Editing a nanobody against D-ribose pyranase

The target was D-ribose pyranase from Enterobacterales.

Target sequence: MNKGHLLHPEIAHIVTQLGHFETLAIADAGLPIPLGPTRIDLALTQGVPSFRQVSEVVAAAMQIQAAHIAEEIIEHNPQAHQQLLTLIDRLSAEQGQQVEVFYVSHDHFKSLTQQTRAVIRTGECTPYANVIFTAGVTF

Starting nanobody, numbered sequentially along the chain: DVQLVESGGGLVQPGGSLRLSCAASESDFSLYVMAWYRQGPGEQRELVAVINSKGKTYYADSVKGRFTISRDNAKNMVYLLMSNLRPEDTAVYYCNRLGQRPWGQGTQVTVSS

Folding the sequences together gives this model.
């Protein structure tokens, strides 16, 4: 956290280009990535980088108005779910605007990734550790 | 924007039952995943039960078989039926959009003889 700076040049490029309502996905190692979005593969080995690490760094670099999460995370990965909600609550406080959280089926989540600007693949090997962030404006 | 008002708490003897209610002032209530949380003295809030927009439910292990979450989308209401209550169920109970702000004031449940 300390600096909070996003150093990855390709991710930084995409984040600065996101318009209102455009989306960016952060995915575990197993999520299928469709051909349309830019694929940014960060996975080095099992668990590295983690979904938590990548989500925190990317989210700190963008204004976020909404997050989509597969509902299956609630039952099958409660730890990642709680960590993601904690991050989202912190983002809402720092931005002064609530980040709206939407739960969808995993199948619908996979369909939504087709419309994202990019999918960032992490080394996370626990299930359903995925989020789609919707870019907001500072207004 | 959203307001959540919990009610139905009270003092009950071990083995007793209570039904908690939550009124939500949200026009899109039927689309949201709703939850009950509880917070005992000096503890952090813990998730108790979840109900999704289609009525599918999830429960913490500590309450499975004893608590039932339900919803009435026409009335914008969420309920928690608590049965076979034990002293460790003593807490302030909160209805919530699955960990998202805002939080209501909660309703106190006290289980003691």
């Amino acid at each position: 956290m300390n600096k909070g700076h996003l150093l990855h040049p390709e991710i930084a490029h995409i984040v600065t280009q996101l318009g209102h309502f455009e989306t960016l996905a952060i995915a575990d190692a197993g999520l299928p990535i469709p051909l349309g979005p830019t694929r940014i593969d960060l996975a080095l080995t099992q668990g590295v980088p983690s979904f938590r690490q990548v989500s925190e760094v990317v989210a700190a670099a963008m204004q976020i108005q909404a997050a989509h999460i597969a509902e299956e995370i609630i039952e099958h990965n409660p730890q990642a779910h709680q960590q993601l909600l904690t991050l989202i609550d912190r983002l809402s406080a720092e931005q002064g605007q609530q980040v709206e959280v939407f739960y969808v089926s995993h199948d619908h989540f996979k369909s939504l990734t087709q419309q994202t600007r990019a999918v960032i693949r992490t080394g996370e090997c626990t299930p359903y550790a995925n989020v789609i962030f919707t870019a907001g404006v500072t207004f | 924007d959203v307001q959540l008002v919990e009610s139905g708490g009270g003092l009950v003897q071990p083995g007793g039952s209570l039904r908690l209610s939550c009124a939500a002032s949200e026009s899109d209530f039927s689309l949201y995943v709703m939850a009950w949380y509880r917070q005992g003295p000096g503890e952090q809030r813990e998730l108790v039960a979840v109900i999704n927009s289609k009525g599918k439910t999830y429960y913490a292990d500590s309450v499975k078989g004893r608590f039932t979450i339900s919803r009435d989308n026409a009335k914008n209401m969420v309920y928690l039926l608590m049965s076979n209550l034990r002293p460790e169920d003593t807490a302030v109970y909160y209805c919530n959009r699955l960990g998202q702000r805002p939080w209501g004031q909660g309703t106190q449940v006290t289980v003691s003889s």

All structures and binding outcomes here were computed, and none was checked by experiment.

1. The first design made the edit N52P in the binder's CDR2, where the asparagine lay against target E71 and hydrogen-bonded to it. The result was a far poorer predicted binder than the starting nanobody, which remained the reference. No reliable binding pose emerged. Proline cannot donate a hydrogen bond to a carboxylate, and its ring may also have distorted the loop.

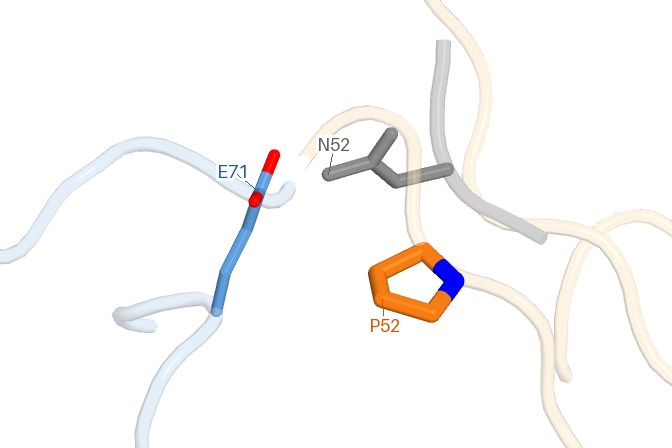
N52P beside target E71, with the old side chain in gray, the new one in orange and the target in blue. In every panel, a dashed line is a polar contact in that particular model; some don't hold up in repeat predictions, and the text doesn't count them.

2. V33F enlarged a CDR1 valine that rested on target Y103. This made a much better predicted binder, and it became the reference. F33 kept the Y103 contact and also reached target E71 and I74, while binder L98 lost its contact with I74. The aromatic ring probably covered surface between the target's helix and strand that valine was too short to span.

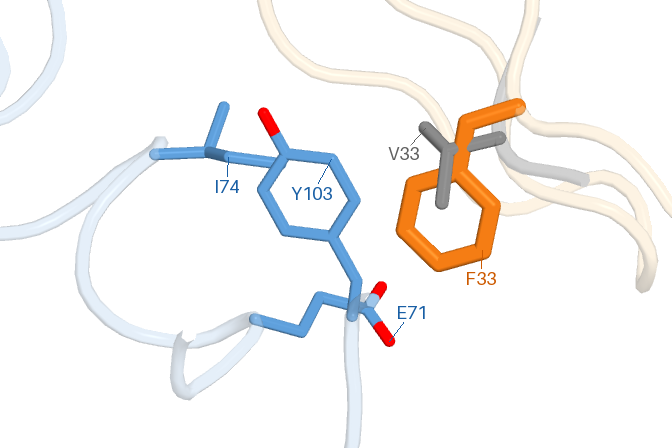
V33F with target E71, I74 and Y103.

3. With F33 in place, V50S changed a CDR2 valine that sat against target I74. The design was a far poorer predicted binder than the reference. It could not be placed on the target with confidence, perhaps because a small, polar serine offers little to a hydrophobic isoleucine.

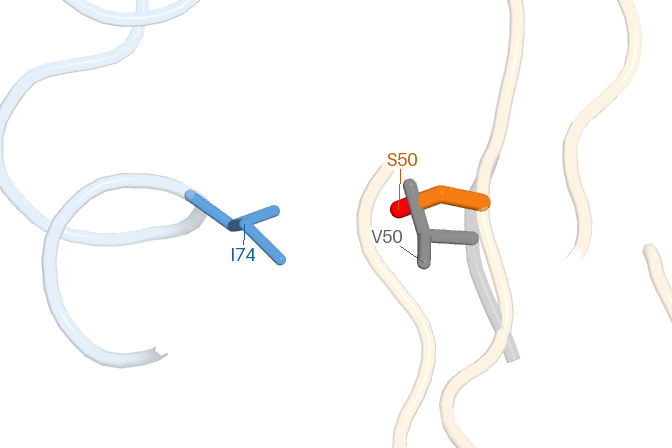
V50S next to target I74.

4. V50A trimmed the same valine, a partner of target I74, to a methyl group. A poorer predicted binder resulted. A50 made no consistent contact with the target, which suggests that a side chain here needs reach as well as nonpolar character.

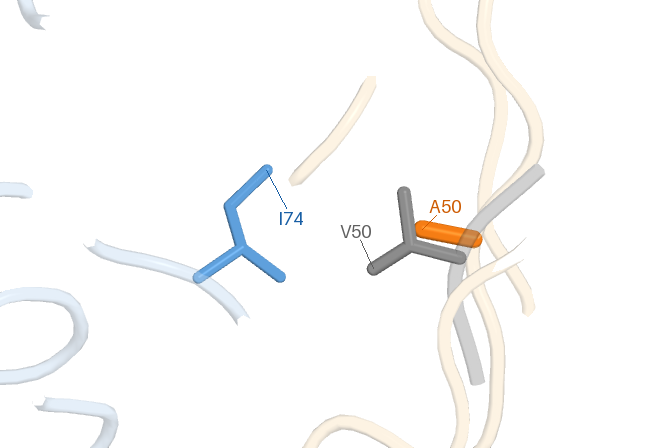
V50A next to target I74.

5. In CDR2, Y58K replaced a tyrosine that hydrogen-bonded to target E71 and lay across E71, I74 and E75. The lysine version was a much poorer predicted binder. Its pose was uncertain. Although a positive charge might seem suited to these glutamates, a flexible lysine probably could not stand in for a broad ring with a well-placed hydroxyl.

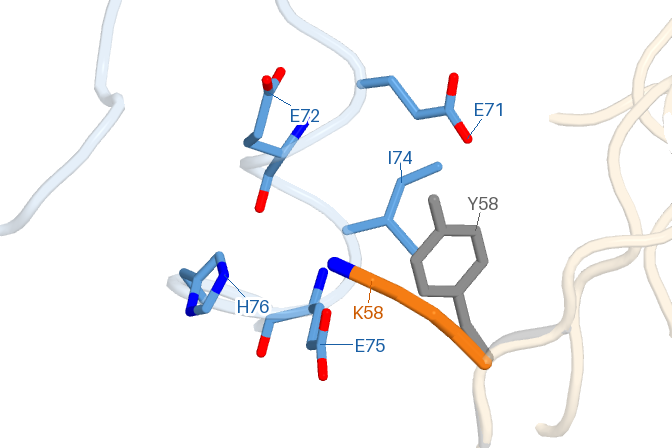
Y58K laid onto the reference pose, with target E71, E72, I74, E75 and H76.

6. R101E reversed the charge of a CDR3 arginine that formed a salt bridge with target D89. As a predicted binder, this design was far poorer. It settled into no dependable pose, plausibly because attraction to the aspartate had turned into repulsion.

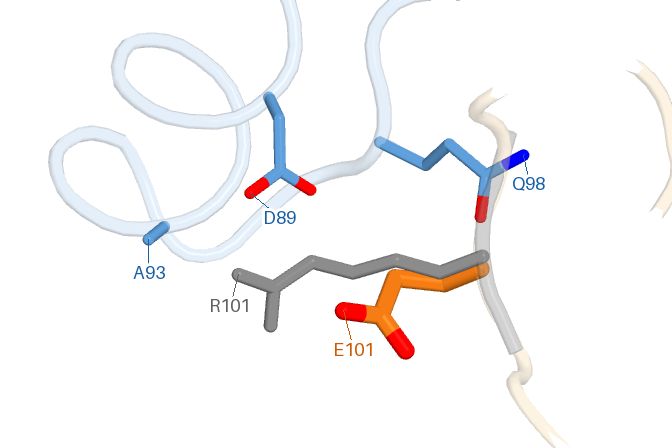
R101E overlaid on the reference pose, near target D89, A93 and Q98.

7. L98P put proline in place of a CDR3 leucine that touched target H81 and Y103. The design was a better predicted binder, so V33F/L98P became the reference. P98 kept target Y103 and exchanged H81 for L85. Elsewhere, binder framework residue L47 gained a backbone hydrogen bond to target Q82. Binder Q100 stopped leaning on target V101, met target Q98 and hydrogen-bonded to the backbone of target V99. Because proline restricts the backbone, these scattered changes may reflect a loop shape that seated the nanobody better.

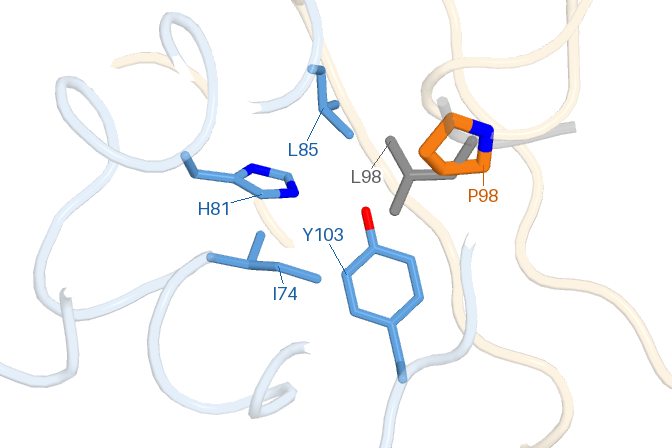
L98P among target I74, H81, L85 and Y103.

8. R101G removed the side chain of the binder arginine, which now had both a salt bridge to target D89 and a backbone hydrogen bond to target Q98. Compared with the new reference, it was a far poorer predicted binder. G101 retained the backbone bond but lost the salt bridge. Together with R101E, this points to the charge pair as the likely key, although glycine may also have loosened the loop.

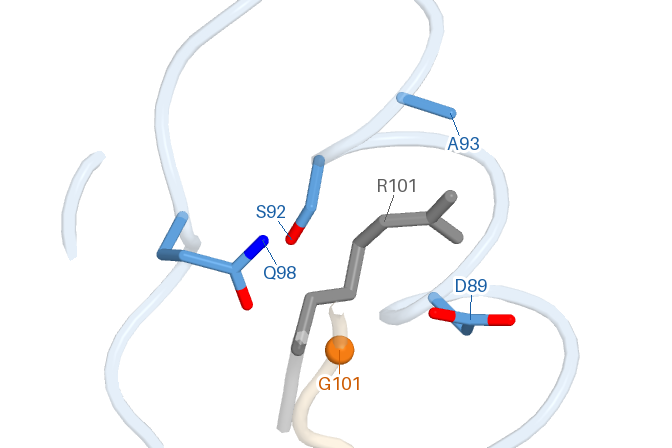
R101G with target D89, S92, A93 and Q98.

9. Another CDR3 arginine formed a salt bridge with target E100, and R97L swapped it for leucine. That left a much poorer predicted binder. No trustworthy pose was found. Leucine is shorter and uncharged, so it presumably left the glutamate without a partner.

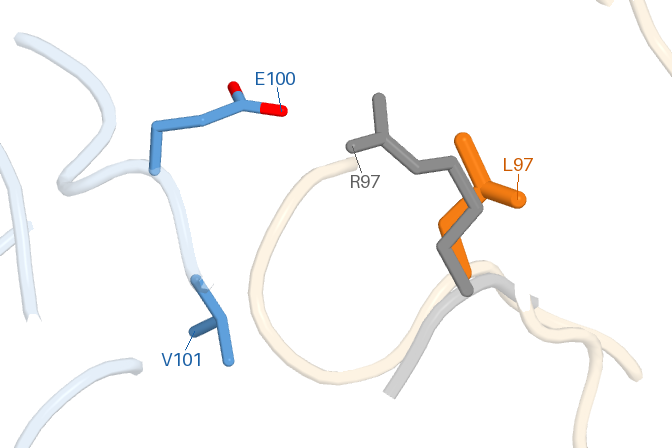
R97L laid onto the reference pose, beside target E100 and V101.

10. Q100T shortened a CDR3 glutamine that lay against target Q98 and hydrogen-bonded to both that residue and the backbone of target V99. The outcome was a far poorer predicted binder. T100 still touched target Q98 but made neither hydrogen bond, while binder G99 gained a backbone bond to target Q98. Threonine's hydroxyl probably could not reach as far as the amide had, and the new bond apparently did not compensate.

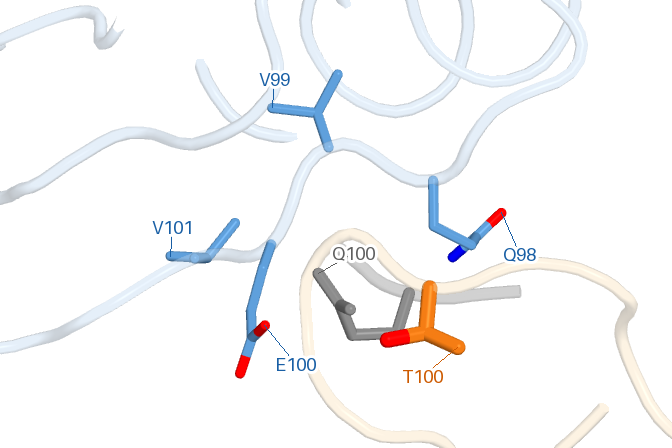
Q100T alongside target Q98, V99, E100 and V101.

11. Y58N put a small amide in place of the binder tyrosine that covered target E71, I74 and E75 and hydrogen-bonded to E71. It proved a much poorer predicted binder. The complex had no well-defined arrangement. Asparagine and lysine can both donate hydrogen bonds, so their shared failure suggests that the ring's shape and reach mattered.

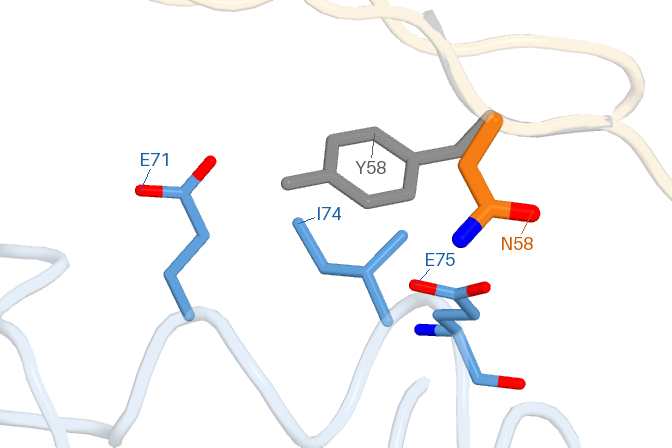
Y58N overlaid on the reference pose, with target E71, I74 and E75.

12. V50P exchanged the binder valine against target I74 for a residue of similar size. This gave a poorer predicted binder. P50 only grazed I74, and the backbone hydrogen bond from binder L47 to target Q82 disappeared. Proline's side chain curls back onto its own backbone, so it likely presented less surface to the target and may have shifted the neighboring framework.

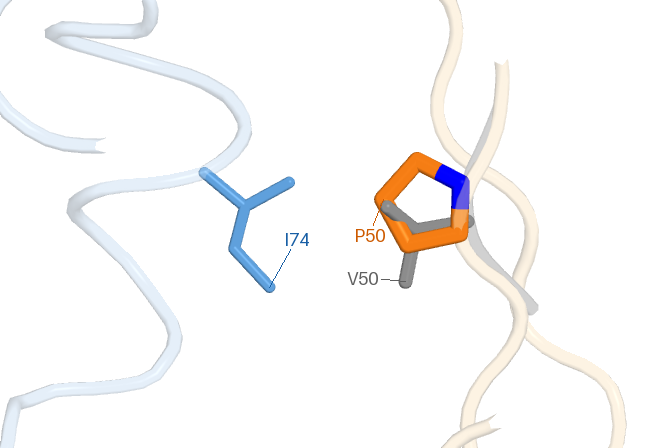
V50P next to target I74.

13. P98I placed a branched side chain where the binder's proline met target L85 and Y103. The design came out a far poorer predicted binder. I98 touched target H81 and Y103, as leucine had, and binder L47 lost its bond to target Q82. This return to the earlier contacts supports the idea that proline's geometry counted for more than hydrophobic bulk.

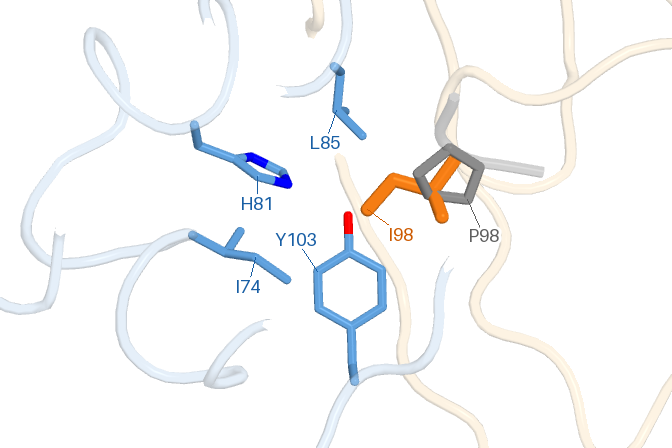
P98I among target I74, H81, L85 and Y103.

14. P98F substituted an aromatic ring for the same proline, which rested on target L85 and Y103. A much poorer predicted binder followed. With no reliable pose, the cause was unclear, but phenylalanine may have crowded the site while releasing the constraint on the loop.

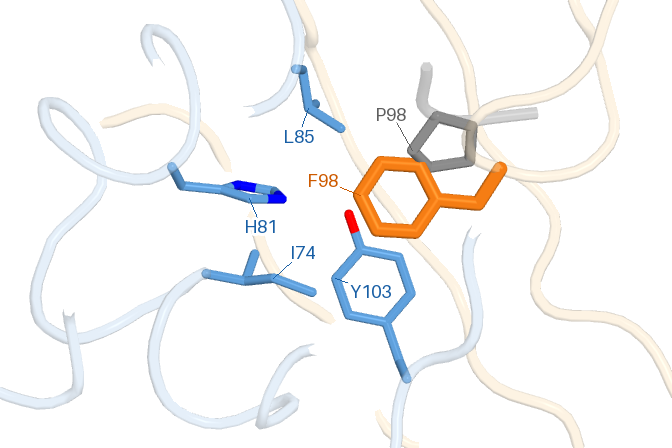
P98F among target I74, H81, L85 and Y103.

15. Back in CDR2, N52H replaced the asparagine that hydrogen-bonded to target E71. Histidine made the nanobody a far poorer predicted binder. Its position on the target was unresolved. Histidine can donate a hydrogen bond, but its larger ring probably could not reproduce the geometry of the compact amide.

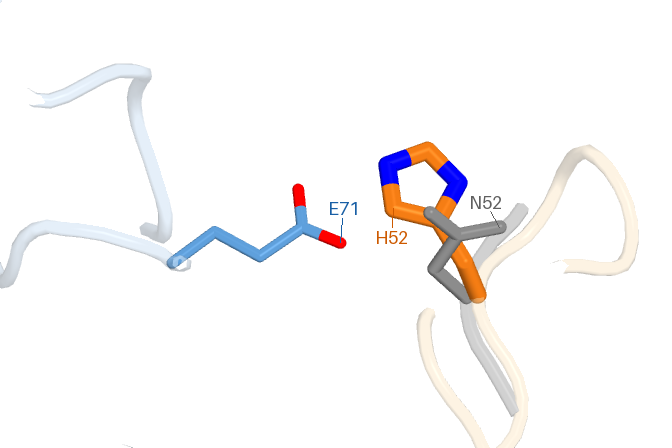
N52H laid onto the reference pose, beside target E71.

16. K56R kept the positive charge of a CDR2 lysine that only brushed target E75. The design was a much poorer predicted binder, and the reference stood. No convincing pose emerged, and the contacts do not explain so large an effect.

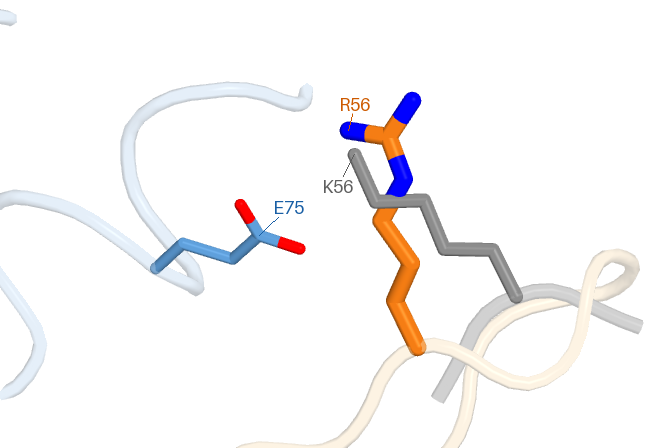
K56R near target E75.

The best design overall was V33F/L98P, a far better predicted binder than the starting nanobody, with a confidently modelled interface.

Final sequence: DVQLVESGGGLVQPGGSLRLSCAASESDFSLYFMAWYRQGPGEQRELVAVINSKGKTYYADSVKGRFTISRDNAKNMVYLLMSNLRPEDTAVYYCNRPGQRPWGQGTQVTVSS

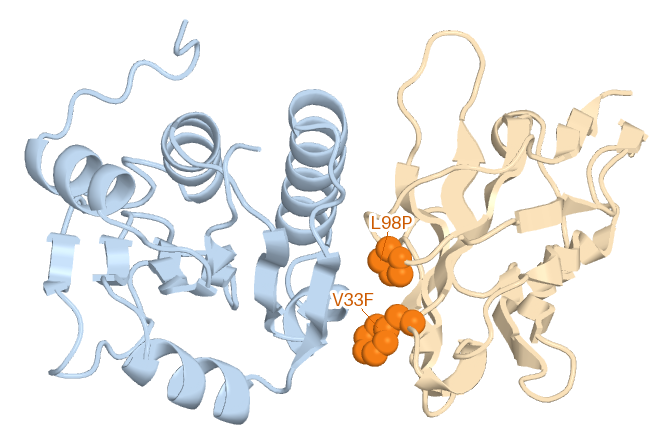
The final complex, with the target in pale blue, the binder in pale orange and the V33F/L98P side chains as orange spheres.

The predictions favored a binder that covered the target's I74, L85 and Y103 with well-fitted, largely nonpolar side chains. On the binder, that meant an aromatic F33 spanning target I74 and Y103, a valine at 50 reaching I74, and a tyrosine at 58 lying along the helix. At binder position 98, proline did better than leucine, isoleucine or phenylalanine, probably by shaping CDR3.

Around that patch, the predictions favored polar partners of the right length and charge. Binder N52 and Y58 hydrogen-bonded to target E71, binder Q100 reached target Q98 and the V99 backbone, and binder R97 and R101 paired with target E100 and D89, respectively. The edits to avoid, by these predictions, were removing either arginine's positive charge, shortening Q100, giving up the ring at 58, and putting a smaller residue or proline at 50. Proline or histidine at 52 and arginine at 56 were also disfavored, so even similar chemistry was no guarantee of a similar predicted fit.